Substitutions in a minibinder against a bacterial cyclic nucleotide-binding protein

The target is a bacterial cyclic nucleotide-binding domain-containing protein.

Target sequence: MSMTPAAFREQFPGIAGHCDPGGLEDLLAAMETRNVHAGDAVTTDGEYCDSLFLVIDGKLVSQITSEKETIRLGVHKKGDCFGEVNILDPGPSTSSVIATGDCALLVLTHDAFHKLDRLHPQMTGNILRMLSSTMIERCRVADKLLFSKYAYIEGIKDNDSRKHHGLIDWGRDLLQKLHGHKKIQL

Starting binder: DKKEELEEILEHLIEIAEKLEEKEQILFKIKEESEDDDNSLIIKLIKKIQKYLKLVEKLFERIEKMME

A model of the two together, with the target as the first chain:
């Protein structure tokens, strides 16, 4: 059973905004519904993933697990998405996402995204903007969790050889070149 | 205007990349000084940061192209 365009627009207004004619209908046709039950893992840390998941019903938890502990990264509920890391870069998932009850998801694969990108660039543009905002917010939440767990390691931050100083400098140089591009004025 | 929104997104992507690289360095130091059994969680966090840094690059390129 597929979701109607009107119901989708209500739940995902950022994606379903202004787009090419037929873009929303083609997006909905390109996604598959996946139903899962409590305890089912939709993604598993380290296992292959190529998909973005849109939560249309239910709740899931995102976590990373080691032999000694589990770190809860967040909760996904109706109107949320996950899989942002893998939709543009298929490969091992970086977290496990586990349903806490019955859930319904829409699944958009990397290949389906690419096909839509050729036919409906405004629709995929809406998705890219949503992915960017989602990633930004999740990085800020993960940053808080990391600080609370490891903030007291001062000697490592101040006095140790920073083996990745060149990497940070390289990354800043790269990003500054992108900032200096005529199209982006800061 | 959409251009202003896209520029703001690009600025935030750069800010996040800088913070992620700082956190990657901290995690590498913790891994280097840690005994063996904590390494699996730290390695997973490092890998997650590295995937996000790659995503930042891809998003930056695609968002910049959308502004053309």
């Amino acid at each position: 059973m597929s979701m109607t365009p009107a119901a989708f627009r209500e739940q995902f207004p950022g994606i379903a905004g202004h787009c090419d004619p037929g873009g929303l209908e083609d997006l909905l046709a390109a996604m598959e519904t996946r139903n899962v039950h409590a305890g089912d893992a939709v993604t598993t840390d380290g296992e292959y993933c190529d998909s973005l998941f849109l939560v249309i019903d239910g709740k899931l938890v995102s976590q990373i697990t080691s032999e000694k502990e589990t770190i809860r990264l967040g909760v996904h509920k109706k109107g949320d998405c996950f899989g942002e890391v893998n939709i543009l870069d298929p490969g091992p998932s970086t977290s496990s996402v586990i349903a806490t009850g019955d859930c319904a998801l829409l699944v958009l694969t990397h290949d389906a995204f690419h096909k839509l990108d050729r036919l409906h660039p405004q629709m995929t543009g809406n998705i890219l903007r949503m992915l960017s905002s989602t990633m930004i917010e999740r990085c800020r939440v993960a940053d808080k969790l990391l600080f609370s767990k490891y903030a007291y390691i001062e000697g490592i931050k101040d006095n140790d050889s920073r083996k990745h100083h060149g990497l940070i400098d390289w990354g800043r140089d790269l990003l500054q070149k992108l900032h200096g591009h005529k199209k982006i004025q800061l | 205007d959409k251009k202003e929104e896209l520029e703001e997104i690009l600025e935030h992507l750069i800010e996040i990349a800088e913070k992620l690289e700082e956190k990657e360095q901290i995690l590498f130091k913790i891994k280097e000084e840690s005994e063996d059994d904590d390494n699996s969680l730290i390695i997973k966090l490092i890998k997650k940061i590295q995937k996000y840094l790659k995503l930042v690059e891809k998003l930056f390129e695609r968002i910049e192209k959308m502004m053309e």

The structures and binding effects described here, however plausible, are computed and not measured.

The first design combines K29Q in helix 1 with L55A in helix 2 and is a far better predicted binder than the start. Q29 gives up the lysine's contact with target I156. L55 lay against the target's E84, V85, L88 and M135, whereas alanine meets just V85 and L88. The binder resettles, perhaps because a smaller side chain lets helix 2 sit closer, though neither substitution is tested alone. This design becomes the reference.

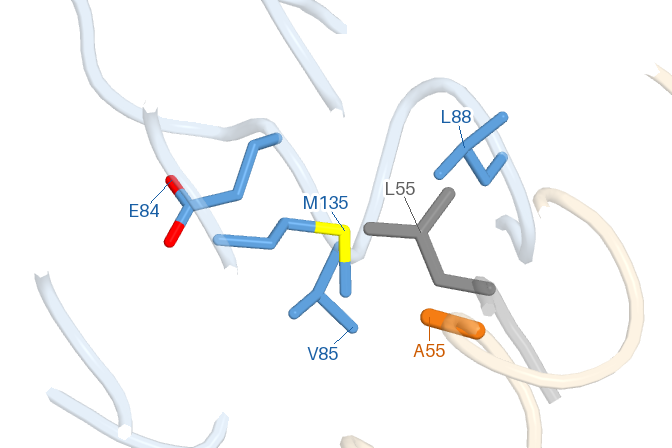
L55A beside target E84, V85, L88 and M135, with the old side chain gray, the new one orange and target residues blue. Each close-up shows one of several predicted models, with close polar atoms joined by dashes; only those that persist from model to model count as bonds in the text.

With L13F, L53I and M66R, the design is predicted to bind worse than the reference. F13 moves from target I136 to M135, I53 reaches target W170, and R66 trades target G125 and L128 for P121, T124 and a salt bridge to D117. The binder shifts and its L20 leaves target C139, so the new contacts may come at the expense of established ones. None is kept.

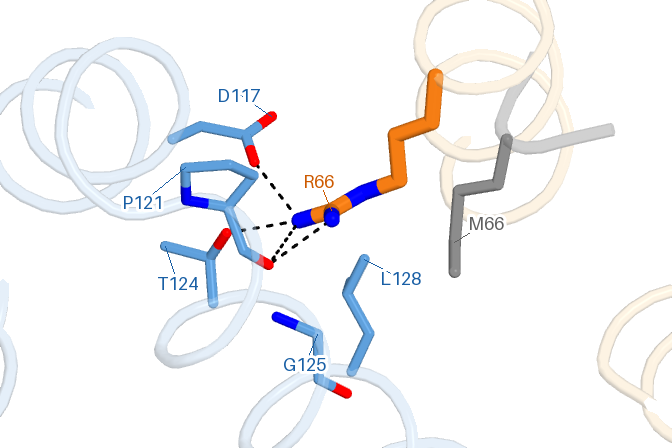
M66R near target D117, P121, T124 and L128, with the old binder superimposed on the new pose.

L13S with A55L comes out far behind in the prediction. Serine loses the leucine's hydrophobic contact with target I136 and only grazes M135, while the restored L55 touches target M135 but no longer V85. This fits a preference for a small residue at 55, but the polar residue at 13 could be equally responsible. Both are dropped.

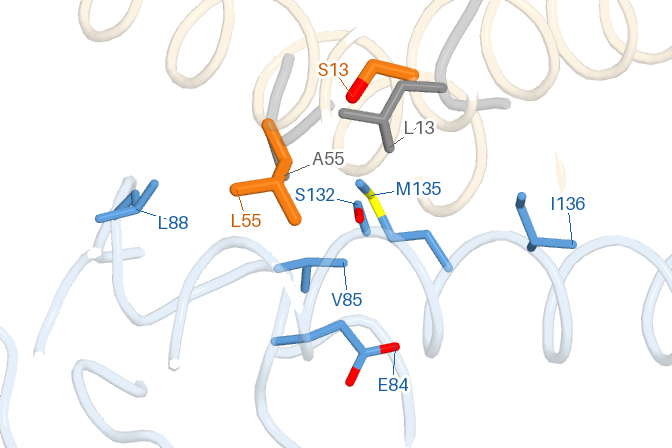
A55L and L13S with target V85, L88, M135 and I136.

The calculation strongly disfavors E22K, Q25N and I26T together. None of these helix 1 positions holds a steady target contact before or after, so direct contacts do not explain it. Asparagine and threonine are poorer helix formers, which might contribute to the binder's altered placement. The reference stays.

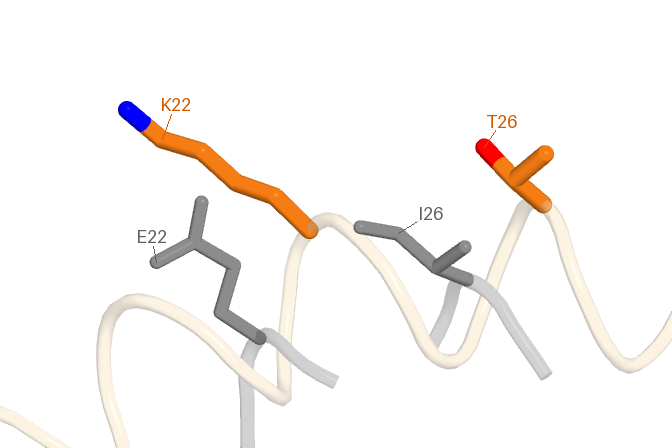
I26T and E22K, with the old binder overlaid on the new pose and no target residue near enough to draw.

E11K with L59R gives a much poorer predicted binder and is discarded. E11 had hydrogen-bonded to target H179, and L59 lay among target L88, L128 and S132. The variant cannot be placed reliably, so its contacts are unknown. Burying a charge in the largely nonpolar site around 59 is a plausible cause, as is reversing the charge at 11.

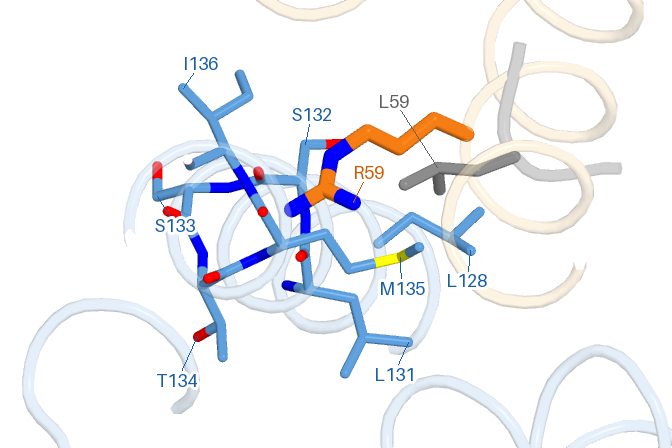
L59R near target L128, L131, S132 and M135, with the variant superimposed on the earlier pose.

A design carrying E7N, K54H and L59Y is predicted to bind far worse. Position 7 stays off the target, and H54 replaces a salt bridge to target D89 with a hydrogen bond. Y59 retains target L128 but loses L88 and S132 as the binder moves. I suspect this site takes a bulky polar ring no more readily than a charge. All three are left behind.

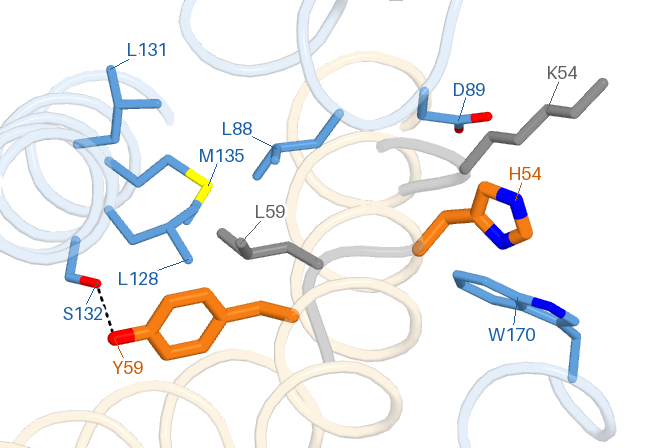
L59Y and K54H with target L88, D89, L128 and S132.

K3N with A17W leaves the prediction essentially level. Position 3 makes no lasting contact either way. Tryptophan reaches target L167 and W170, which alanine did not, but the binder's K48 loses target I64, possibly part of an offsetting cost. The reference is unchanged.

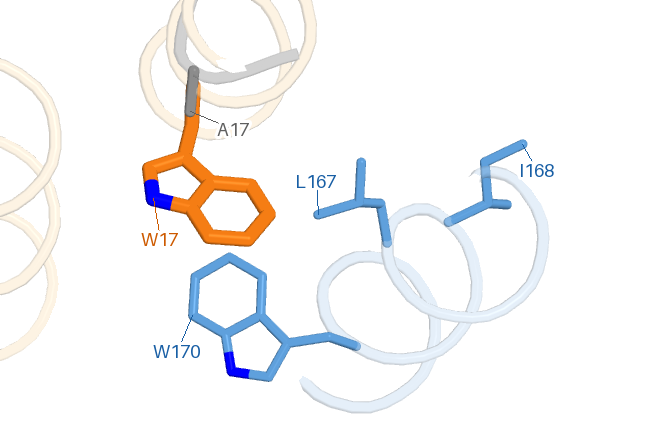
A17W beside target L167, I168 and W170.

The calculation is similarly indifferent to K3L, K19R and E57G, which are not retained. L3 gains target L178 and K182, and G57 only brushes target L167 and W170. R19 turns a glancing contact with target D143 into a salt bridge but approaches the like-charged R140. Glycine's cost to a helix may cancel any gains.

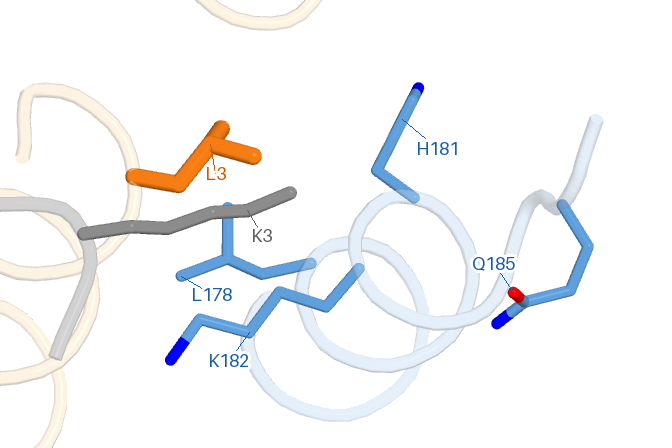
K3L with target L178, H181, K182 and Q185.

E5L with E61K comes out ahead in the prediction. E5 scarcely met target R129, whereas leucine rests against it and G125. K61 lies against target W170, where glutamate had no steady contact. Leucine suits the aliphatic stem of an arginine, and lysine suits an aromatic ring, so either could help. Both enter the new reference.

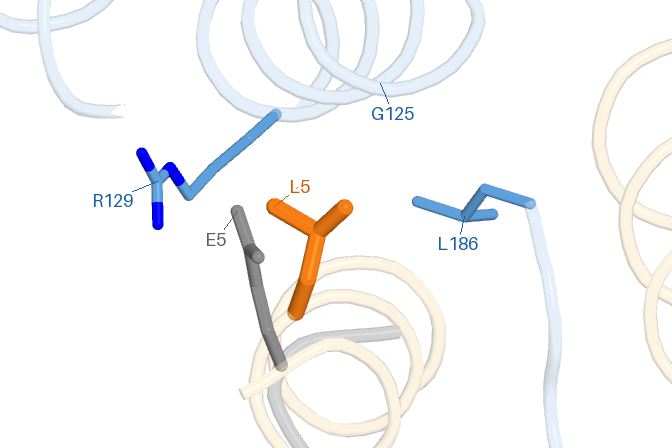
E5L near target G125 and R129, with the old binder overlaid on the new pose.

With L13M and A55V, predicted binding is about the same. M13 firms up a marginal contact with target S132 and adds M135, while V55 keeps target V85 and L88 and also reaches M135. Position 55 evidently has room for valine, at least alongside M13. Neither is adopted.

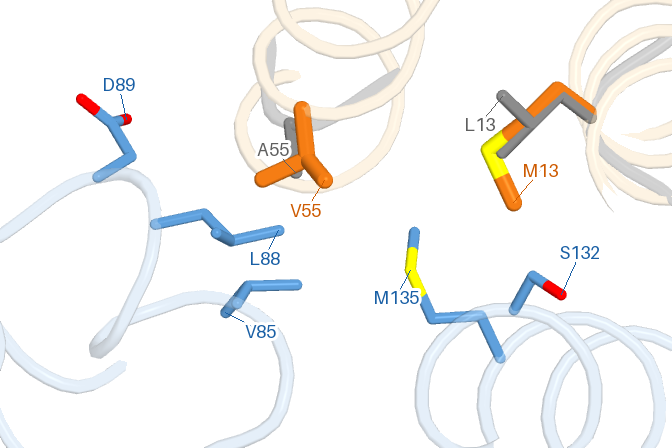
A55V and L13M with target V85, L88, S132 and M135.

Q29F and R62L together make little difference to the calculation. F29 still touches target I156 but cannot make the backbone hydrogen bond that Q29 forms in this reference. L62 keeps target L128 and forfeits the salt bridge to D117. These polar links appear dispensable when nonpolar contact remains, but the reference stands.

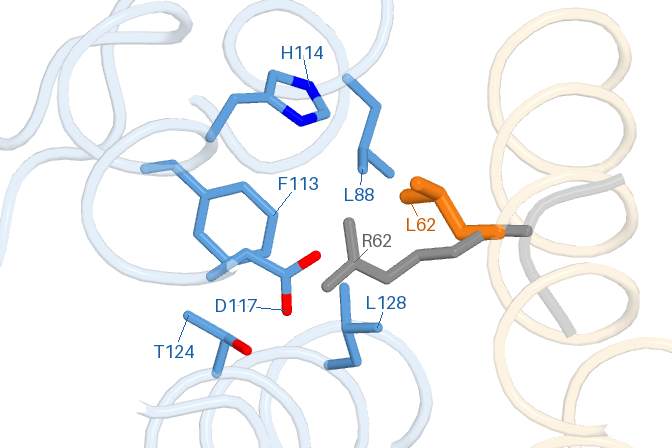
R62L among target F113, D117 and L128.

E18Y with K58T also ties with the reference in the prediction and is set aside. Y18 preserves contact with target I168 without the salt bridge to R172, and T58 gives up target D89, merely skimming L88. Such bridges may be worth little because water competes for the charges.

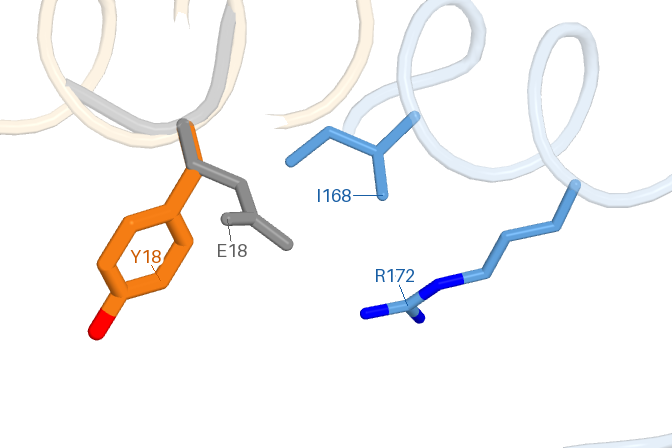
E18Y beside target I168 and R172.

The combination of K19R, L59M and F60Y is a better predicted binder. R19 keeps the salt bridge to target D143 and moves from I136 to R140. L59 touched only target L88 in the reference, while flexible, nonpolar methionine adds L131 and S132. Y60 retains the ring's contacts with target L167, W170, G171 and L174 and hydrogen-bonds to the L167 backbone. K19R appeared earlier in a neutral design, which hints at 59 or 60 without isolating either. All three pass into the reference.

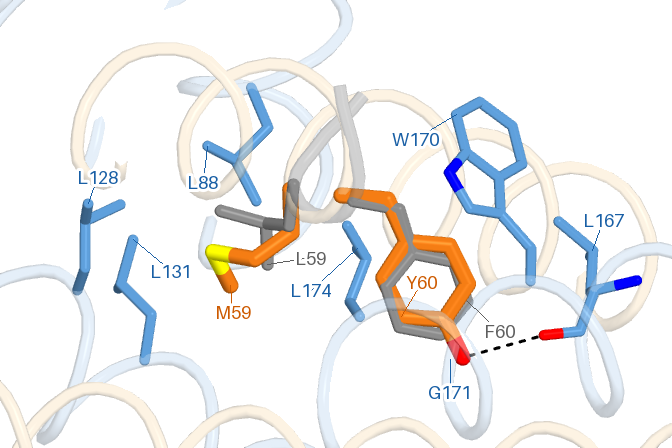
F60Y and L59M with target L88, L131, L167, W170 and L174.

K23L, L53F and Y60L leave predicted binding roughly where it was. L23 extends from target D143 to C139, A142 and L146, while F53 keeps target L167 but loses H164. L60 holds target L167 and W170, giving up the hydrogen bond, G171 and L174. Either leucine suffices at 60 or the gain at 23 compensates. The reference remains.

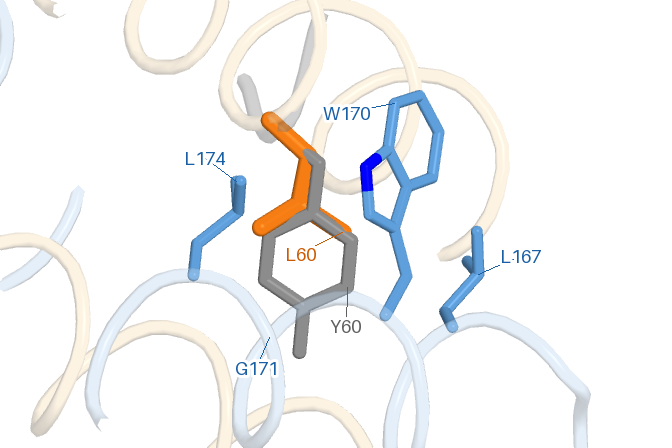
Y60L with target L167, W170, G171 and L174.

Q25N with L41I is neither favored nor disfavored by the calculation, and is not kept. Position 25 makes only fleeting contacts in either form, and I41 adds target I64 and S66 to the leucine's E69 and I71. Since asparagine is tolerated here, the earlier setback involving Q25N more likely came from E22K or I26T, although the background differs.

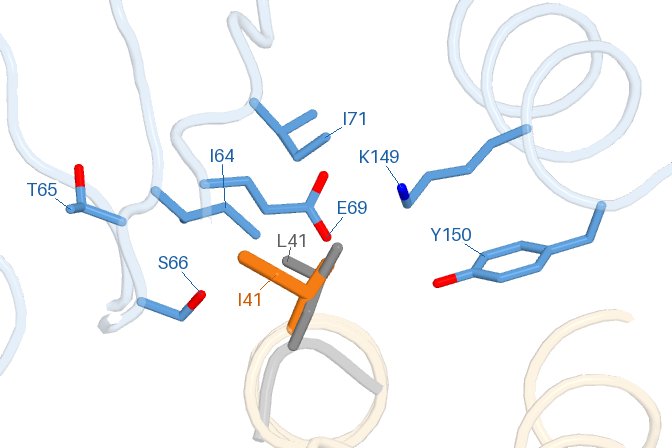
L41I near target I64, S66, E69 and I71.

The design with L5M, I9V and Y60K is predicted to bind worse and is rejected. M5 preserves contact with target G125 and R129, but the shorter V9 keeps R129 and loses L128. K60 abandons the whole target patch around L167 and W170. Since phenylalanine, tyrosine and leucine all occupy it, lost hydrophobic contact is a likely cause, with V9 perhaps contributing.

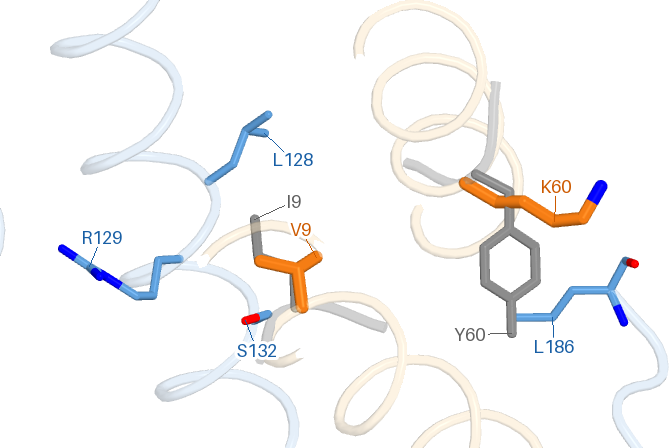
Y60K and I9V, with target L128, R129, S132 and L186 drawn and the old binder superimposed on the new pose.

The best design overall carries E5L, K19R, K29Q, L55A, L59M, F60Y and E61K. It is predicted to bind far better than the start, with a confidently modelled interface.

Final binder: DKKELLEEILEHLIEIAERLEEKEQILFQIKEESEDDDNSLIIKLIKKIQKYLKAVEKMYKRIEKMME

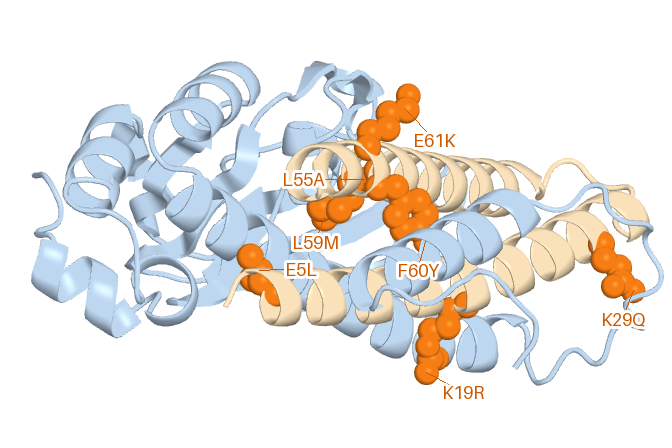
The final complex, with the target pale blue, the binder pale orange and the substituted side chains as orange spheres.

The predictions favor a binder that fits nonpolar side chains closely to this target's helices. On helix 2, that means alanine or valine at 55 against target V85 and L88, methionine or leucine at 59 near L88 and S132, and a hydrophobic residue at 60 against L167 and W170, with tyrosine adding a hydrogen bond. Lysine at 61 also suits target W170. On helix 1, L5 and I9 cover target R129, I16 meets M135, I136 and C139, and leucine or methionine serves at 13.

Binder K44, K51 and R19 pair with target D45, D89 and D143, although the salt bridges from binder positions 18, 58 and 62 seem replaceable. The calculations argue against arginine or tyrosine at 59, lysine at 60, serine or phenylalanine at 13 and probably leucine at 55, with the caveat that each was tested alongside other substitutions.